A minibinder against a bacterial GCN5-related N-acetyltransferase

The starting design is an 82-residue helical minibinder that meets a bacterial GCN5-related N-acetyltransferase through a loop and its second and third helices. All structures here are modeled, and every binding effect is a prediction rather than a measurement.

Starting design: MLSPSSSSSPASPAERAEALRLARESARELRRGASNDDGEVDDRVQRAYRFLERQLPPALFAVVEDALRELLREARRERNRR

Target: MNSPLPSNLELEAVRLKFEKIIHAEPGGELVPYFHFRIIIKNGTDVGHINFKVGNTRHIIMCVGHIGFEIEEKYRGNAYAYYACKALKPLILQHFKKIILTSDPENRPSLKTIEKLGARYLEEIEVPPDDPSYKSGSLRKKRFEWVL

Predicted starting complex, target first:
Amino acid sequence: MNSPLPSNLELEAVRLKFEKIIHAEPGGELVPYFHFRIIIKNGTDVGHINFKVGNTRHIIMCVGHIGFEIEEKYRGNAYAYYACKALKPLILQHFKKIILTSDPENRPSLKTIEKLGARYLEEIEVPPDDPSYKSGSLRKKRFEWVL
Amino acid sequence: MLSPSSSSSPASPAERAEALRLARESARELRRGASNDDGEVDDRVQRAYRFLERQLPPALFAVVEDALRELLREARRERNRR
């Protein structure tokens, strides 16, 4: 989290605007993580993307190193895909490969992951002691994205 | 034979109604930010559970926890059907 941010995180229709470092709850399963807004060419904020610089069991098994959300009215424009790729210079400062995960039935998320060319690893049952289970997640597909 | 502790009692009907109200309100607030960013959702949910656990009697929290988890699971199914 102390490495300088690359000066331009952008690709095609999107630019990532650094907003803050979100600090995990003390004793939680996450690490502090970078939070970016996803800005399109006309300046509209269409969502966010997060990057977690750590390898906790929760990250590796259940949520992965990247999370994102595109506001519903802006979906269907591949903005999540572009945002993930725009994040590459920052990711490469820390990792050569990262984990991506999705609920097996979350088709928009799976389409983004597949479009990135990430390699499928496995499908797991979420452990009952993992925060994902408490959030209502029962199973996860895990993927590896080699940058 | 093991007995429950003297402080371990089932939630009263009034406590159950309050627990269900809290669970519904909490689910609505958490769903407002829910998306494909499960790490952020999980962190927010964990914070909510820790807050509720500190603020509520154990019997009430148990009902809230159970109800909230099921509400969040249904929200995931709705998201996934899109």

Binder loop residues S35 to D37 lie along the target strands bearing H48, N50 and G67 to E69. Helix 2 sets D38 beside target K140 and D42 against target H58, P131 and S132. Helix 3 runs past target Y133 to L138 and reaches target D103 to N106. Each mutant is built on the reference, the best binder so far.

1. D38N/R69H changes an aspartate paired with target K140 and an arginine resting on target Y133 and K134. The mutant is predicted to perform worse than the reference. N38 only grazes target V63, while H69 keeps both neighbors and hydrogen-bonds to the Y133 backbone. The lost salt bridge may be responsible, but neither mutation is isolated.

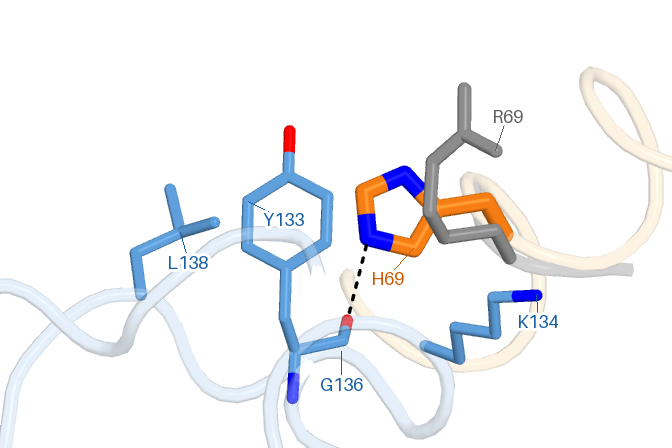
R69H beside target Y133 and K134, with the old side chain gray, the new one orange and target residues blue. Only one of the repeated predictions is pictured each time, with dashes for its possible hydrogen bonds; the text goes by what most predictions agree on, which may be fewer bonds.

2. E40D/R47E alters the partners of target H48 and E25, respectively. The computed result is parity with the reference. The pose shifts, and D40 takes over binder D37's hydrogen bonds to target H48 and N50. New bonds elsewhere may offset the lost salt bridges to target E25 and K140.

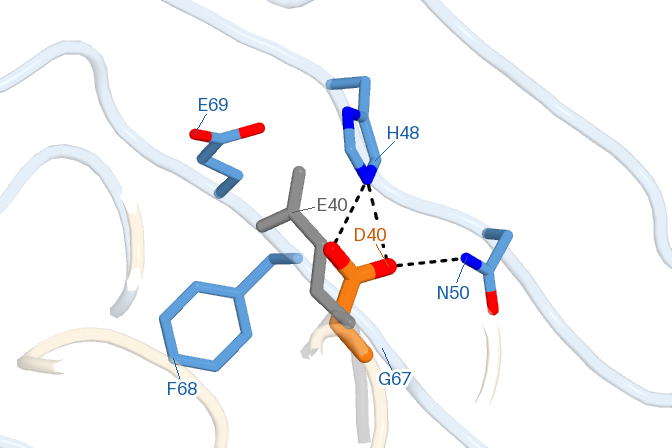
E40D near target H48, N50 and F68, with the old binder laid onto the new pose.

3. D37W/R82I replaces an aspartate hydrogen-bonded to target H48, N50 and F68, and a terminal arginine brushing target R75 and P108. Predicted binding is greatly weakened. W37 retains only packing against F68, and I82 stays peripheral. The indole probably fits this polar site poorly, though it is not tested alone.

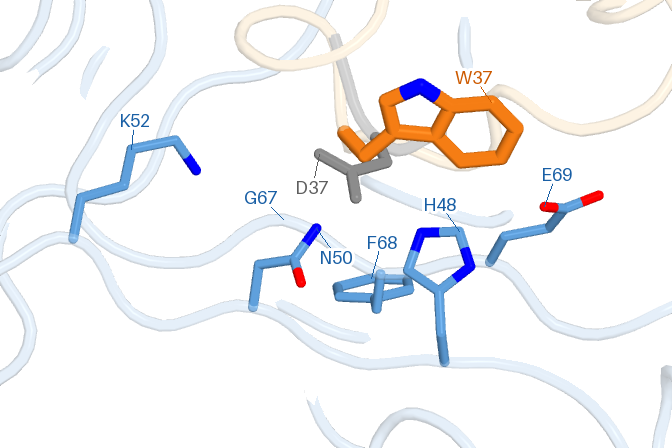
D37W among target H48, N50, G67 and F68.

4. N80S shortens a helix 3 residue lying against target E105 and N106. The mutant is predicted to bind less well than the reference. S80 keeps only E105, suggesting that serine is too short to cover this patch.

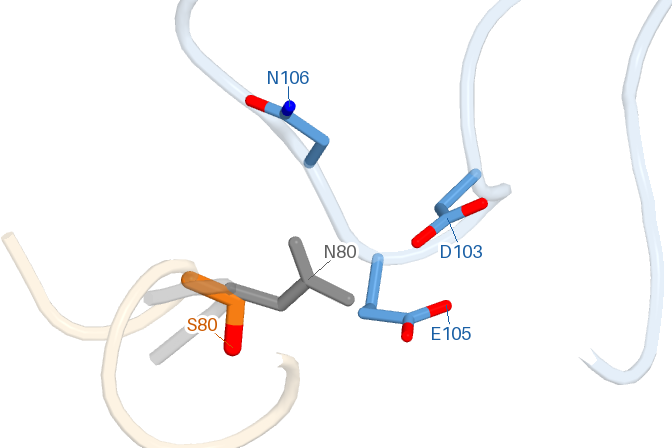
N80S beside target D103, E105 and N106.

5. R79Q neutralizes a helix 3 arginine paired with target D103. Modeled binding comes out level with the reference. Q79 has no lasting target contact, so the salt bridge seems dispensable, perhaps because binder R76 also pairs with D103.

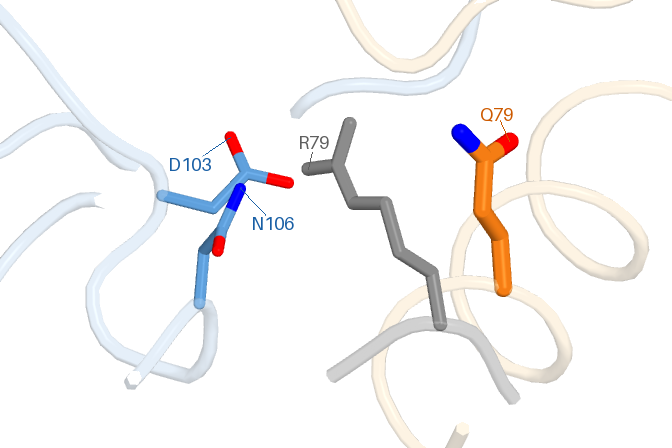
R79Q near target D103 and N106.

6. G39P replaces a glycine early in helix 2 that lightly touches target L30, K52 and V63. Predicted binding falls sharply. P39 presses against target Y33, H35, N50 and K52, while binder D37 loses its bonds to target H48 and N50. The rigid ring probably unseats the adjoining loop.

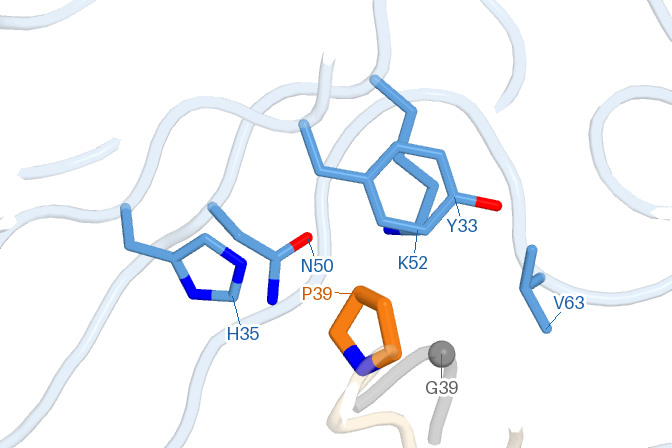
G39P among target Y33, H35, N50 and K52.

7. G39E/R82E puts acids at that glycine and at the terminus near target R75 and P108. The mutant fares worse than the reference in the prediction. E39 meets target Y33 and K52 and hydrogen-bonds to H58, while E82 pairs with target R75 but approaches E72. Crowding or charge repulsion could outweigh these additions.

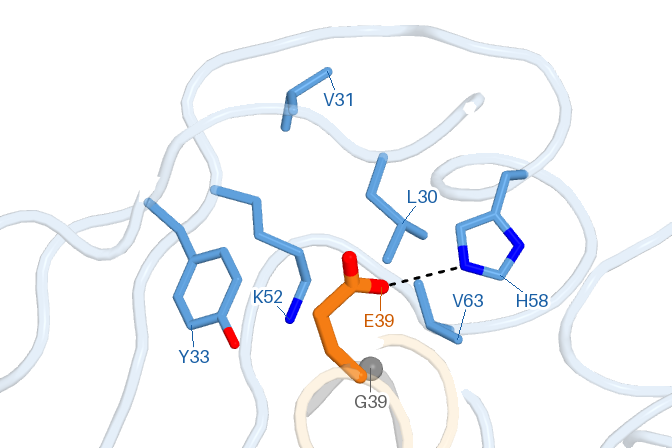
G39E beside target Y33, K52 and H58.

8. V45A trims a helix 2 side chain resting on target S135. The predicted result is parity with the reference. Alanine still reaches S135, so valine's extra methyl groups apparently contribute little.

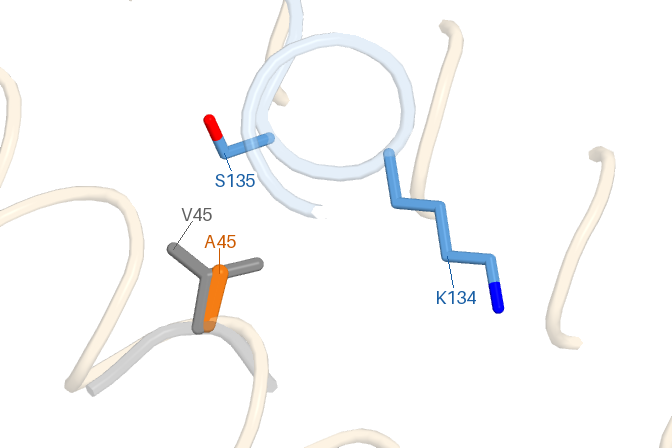
V45A beside target K134 and S135.

9. D42P replaces an aspartate that sits against target H58 and P131 and hydrogen-bonds to S132 and S135. Modeled binding is much weaker. P42 merely skims S135, and binder D38 loses target K140. Proline cannot accept those side-chain hydrogen bonds and may also distort helix 2.

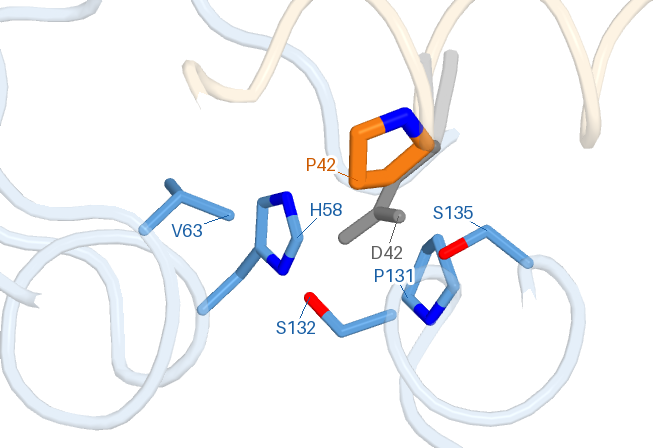
D42P among target H58, P131, S132 and S135.

10. A34M enlarges a loop residue with no persistent target contact. The mutant is predicted to outperform the reference and takes its place. M34 only brushes target E69, but binder N36 gains hydrogen bonds to target R75 and N106. The benefit may be indirect, arising from how the loop settles.

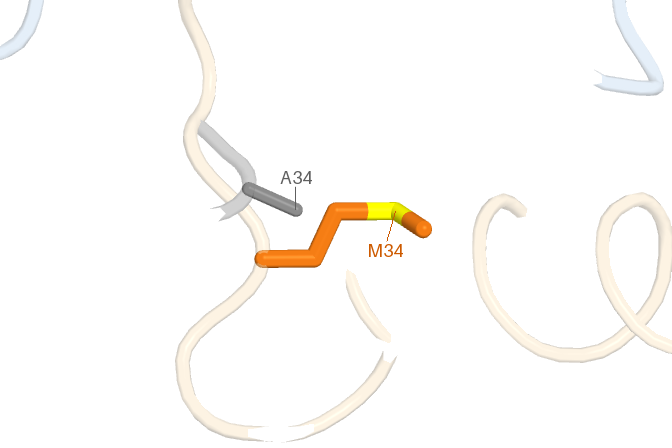
A34M, with no target residue close enough to be drawn.

11. D42L puts a hydrophobic side chain in place of the aspartate bonded to target S132 and S135. The computed result is a loss relative to the reference. L42 contacts only target P131. Because leucine suits helices, the missing polar bonds are a likelier cause than backbone strain.

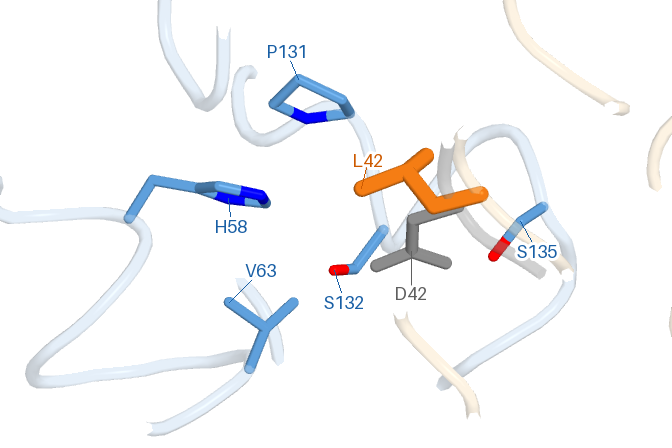
D42L near target P131, S132 and S135.

12. D38W replaces the aspartate that pairs with target K140 and now also bonds to the D103 backbone. Predicted binding is weakened. W38 makes only glancing contacts, and binder N36 loses its bonds to target R75 and N106. The large ring seems to sacrifice polar interactions without finding a pocket.

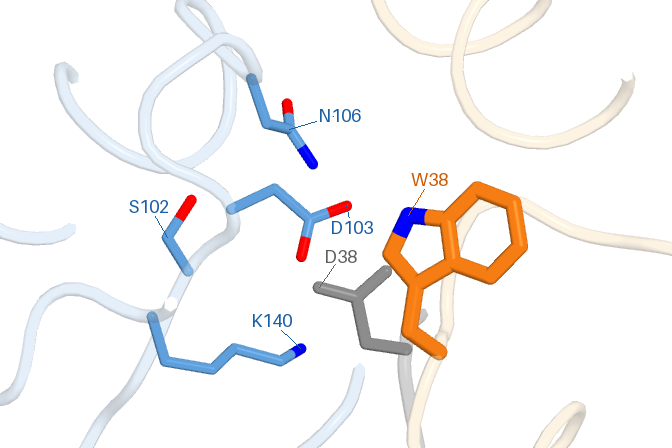
D38W near target D103, N106 and K140.

13. D42S/N80Q changes the partner of target S132 and S135, along with an asparagine against target E105. The mutant is predicted to perform far worse than the reference. S42 bonds to target H58 instead of the serines, while Q80 bonds to target D103. Losing D42 is the likely cause given the earlier mutants, though Q80 may contribute.

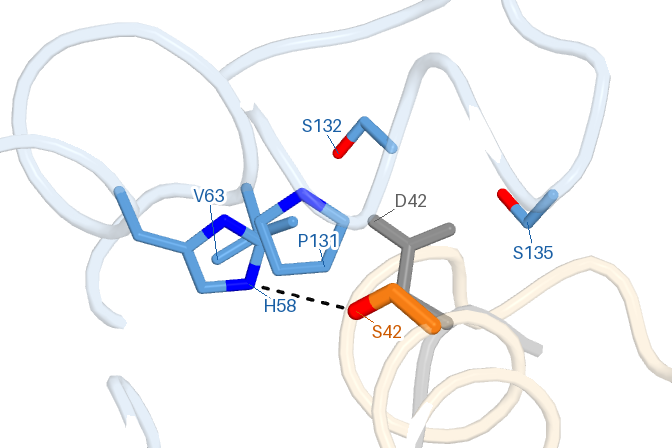
D42S among target H58, P131, S132 and S135.

14. R76Y/N80G replaces an arginine paired with target D103 and the asparagine touching target E105. Modeled binding shows a loss against the reference. Y76 lies along target D103 and S135 to S137 without a salt bridge, and G80 scarcely reaches the target. Either the missing charge or the missing side chain could account for this.

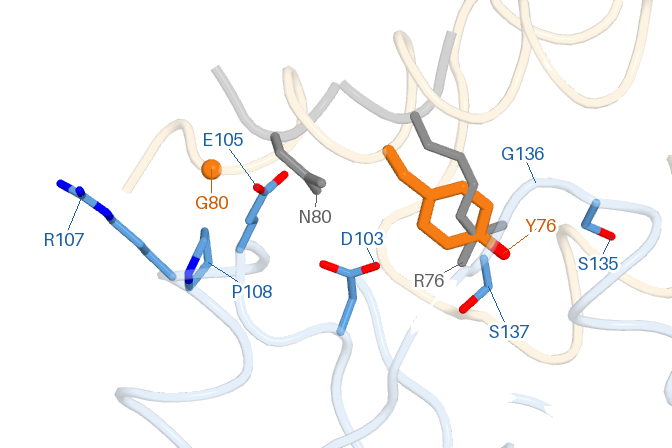
R76Y/N80G near target D103, E105, G136 and S137.

15. S26A/G39A changes a helix 1 serine away from the interface and the glycine grazing target K52 and V63. Predicted binding improves, and this mutant becomes the reference. A39 nestles against both residues, binder D37 gains a salt bridge to target K52, and A26 stays out of contact. A methyl group plausibly fills a small gap, although either alanine could also stabilize its helix.

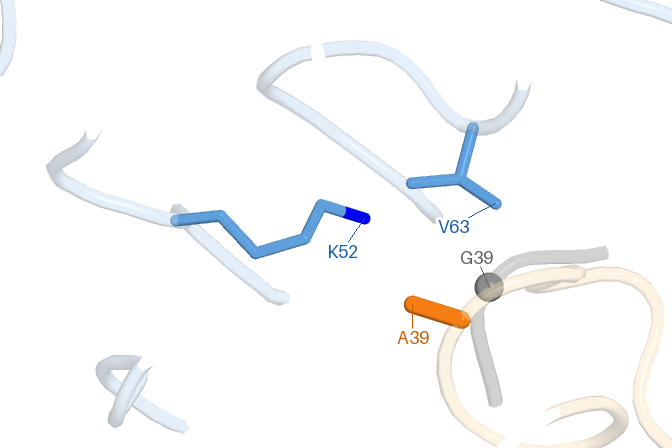
G39A beside target K52 and V63.

16. R79F/N80R changes two partners of target D103, the second also touching target E105 and N106. The mutant is expected to bind worse than the reference. R80 takes over the salt bridge, F79 finds little to touch, and binder D37 loses its pairing with target K52. Since glutamine is tolerated at 79, an exposed ring or a poorly fitting R80 seems likelier to matter than the removal of R79.

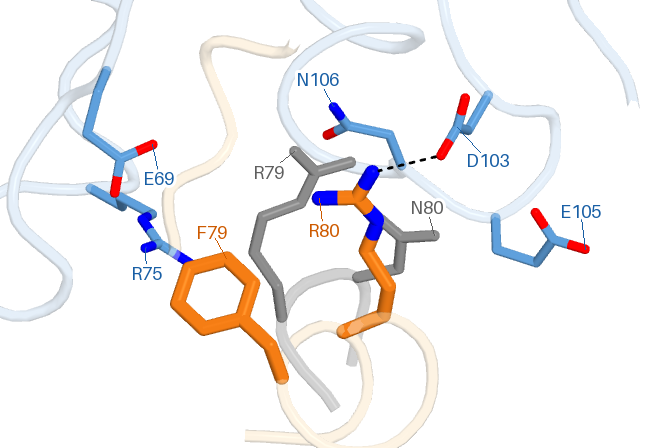
R79F/N80R near target E69, R75, D103 and N106.

17. R77L/N80Y replaces an arginine lacking stable target contact and the asparagine against target D103, E105 and N106. The prediction is parity, so the reference stays. Y80 reproduces the asparagine's contacts, including its hydrogen bond to D103, and L77 reaches target E105. Position 80 apparently has room for a larger polar residue.

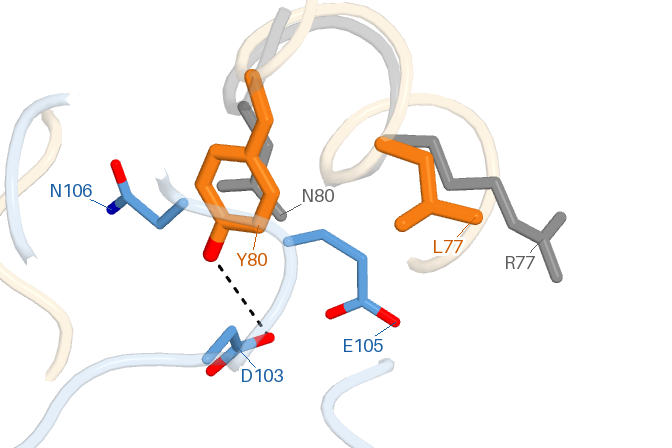
R77L/N80Y beside target D103, E105 and N106.

18. D42E/V45L lengthens the aspartate bonded to target S132 and S135 and the valine resting on S135. Predicted binding is greatly weakened. E42 bonds to target H58 and S132 but not S135, L45 adds target K134, and binder A39 loses its packing. One or both longer side chains may push helix 2 out of place.

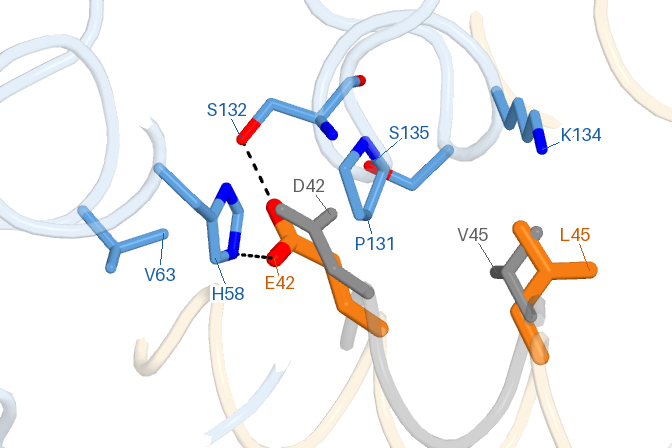
D42E/V45L among target H58, S132, K134 and S135.

The best design is mutant 15, carrying S26A/A34M/G39A. It is predicted to bind far better than the starting design, and its interface is modeled with confidence.

Final design: MLSPSSSSSPASPAERAEALRLAREAARELRRGMSNDDAEVDDRVQRAYRFLERQLPPALFAVVEDALRELLREARRERNRR

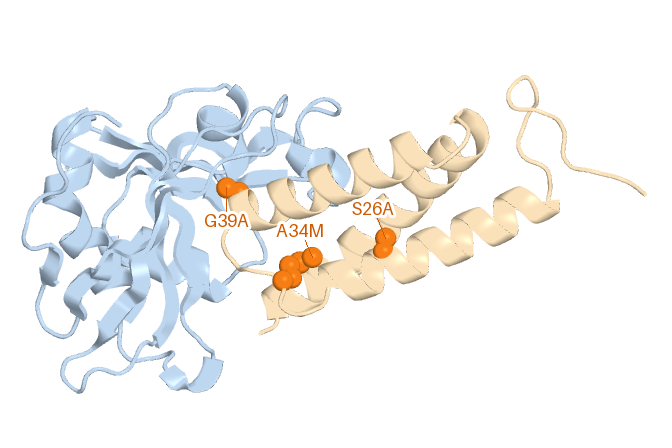
The final complex, with the target pale blue, the binder pale orange and the side chains of S26A/A34M/G39A as orange spheres.

The predictions favor compact, mostly polar side chains where the binder's loop enters helix 2. D42 is the clearest case: it bonds to target S132 and S135, and every mutant replacing it loses predicted binding. Aspartate is also favored at 37, toward target N50 and K52, and at 38, toward target K140. Alanine at 39, tested together with A26, suits the space by target K52 and V63, while M34 seems to help indirectly.

On helix 3, the models favor keeping R76 opposite target D103, and an uncharged polar residue at 80, such as asparagine or tyrosine, that reaches target E105 and N106. Binder positions 45 and 79 tolerate the single mutations tried, as 40 and 47 do their paired change. The predictions argue against proline early in helix 2, tryptophan at 37 or 38, and shortening residue 80.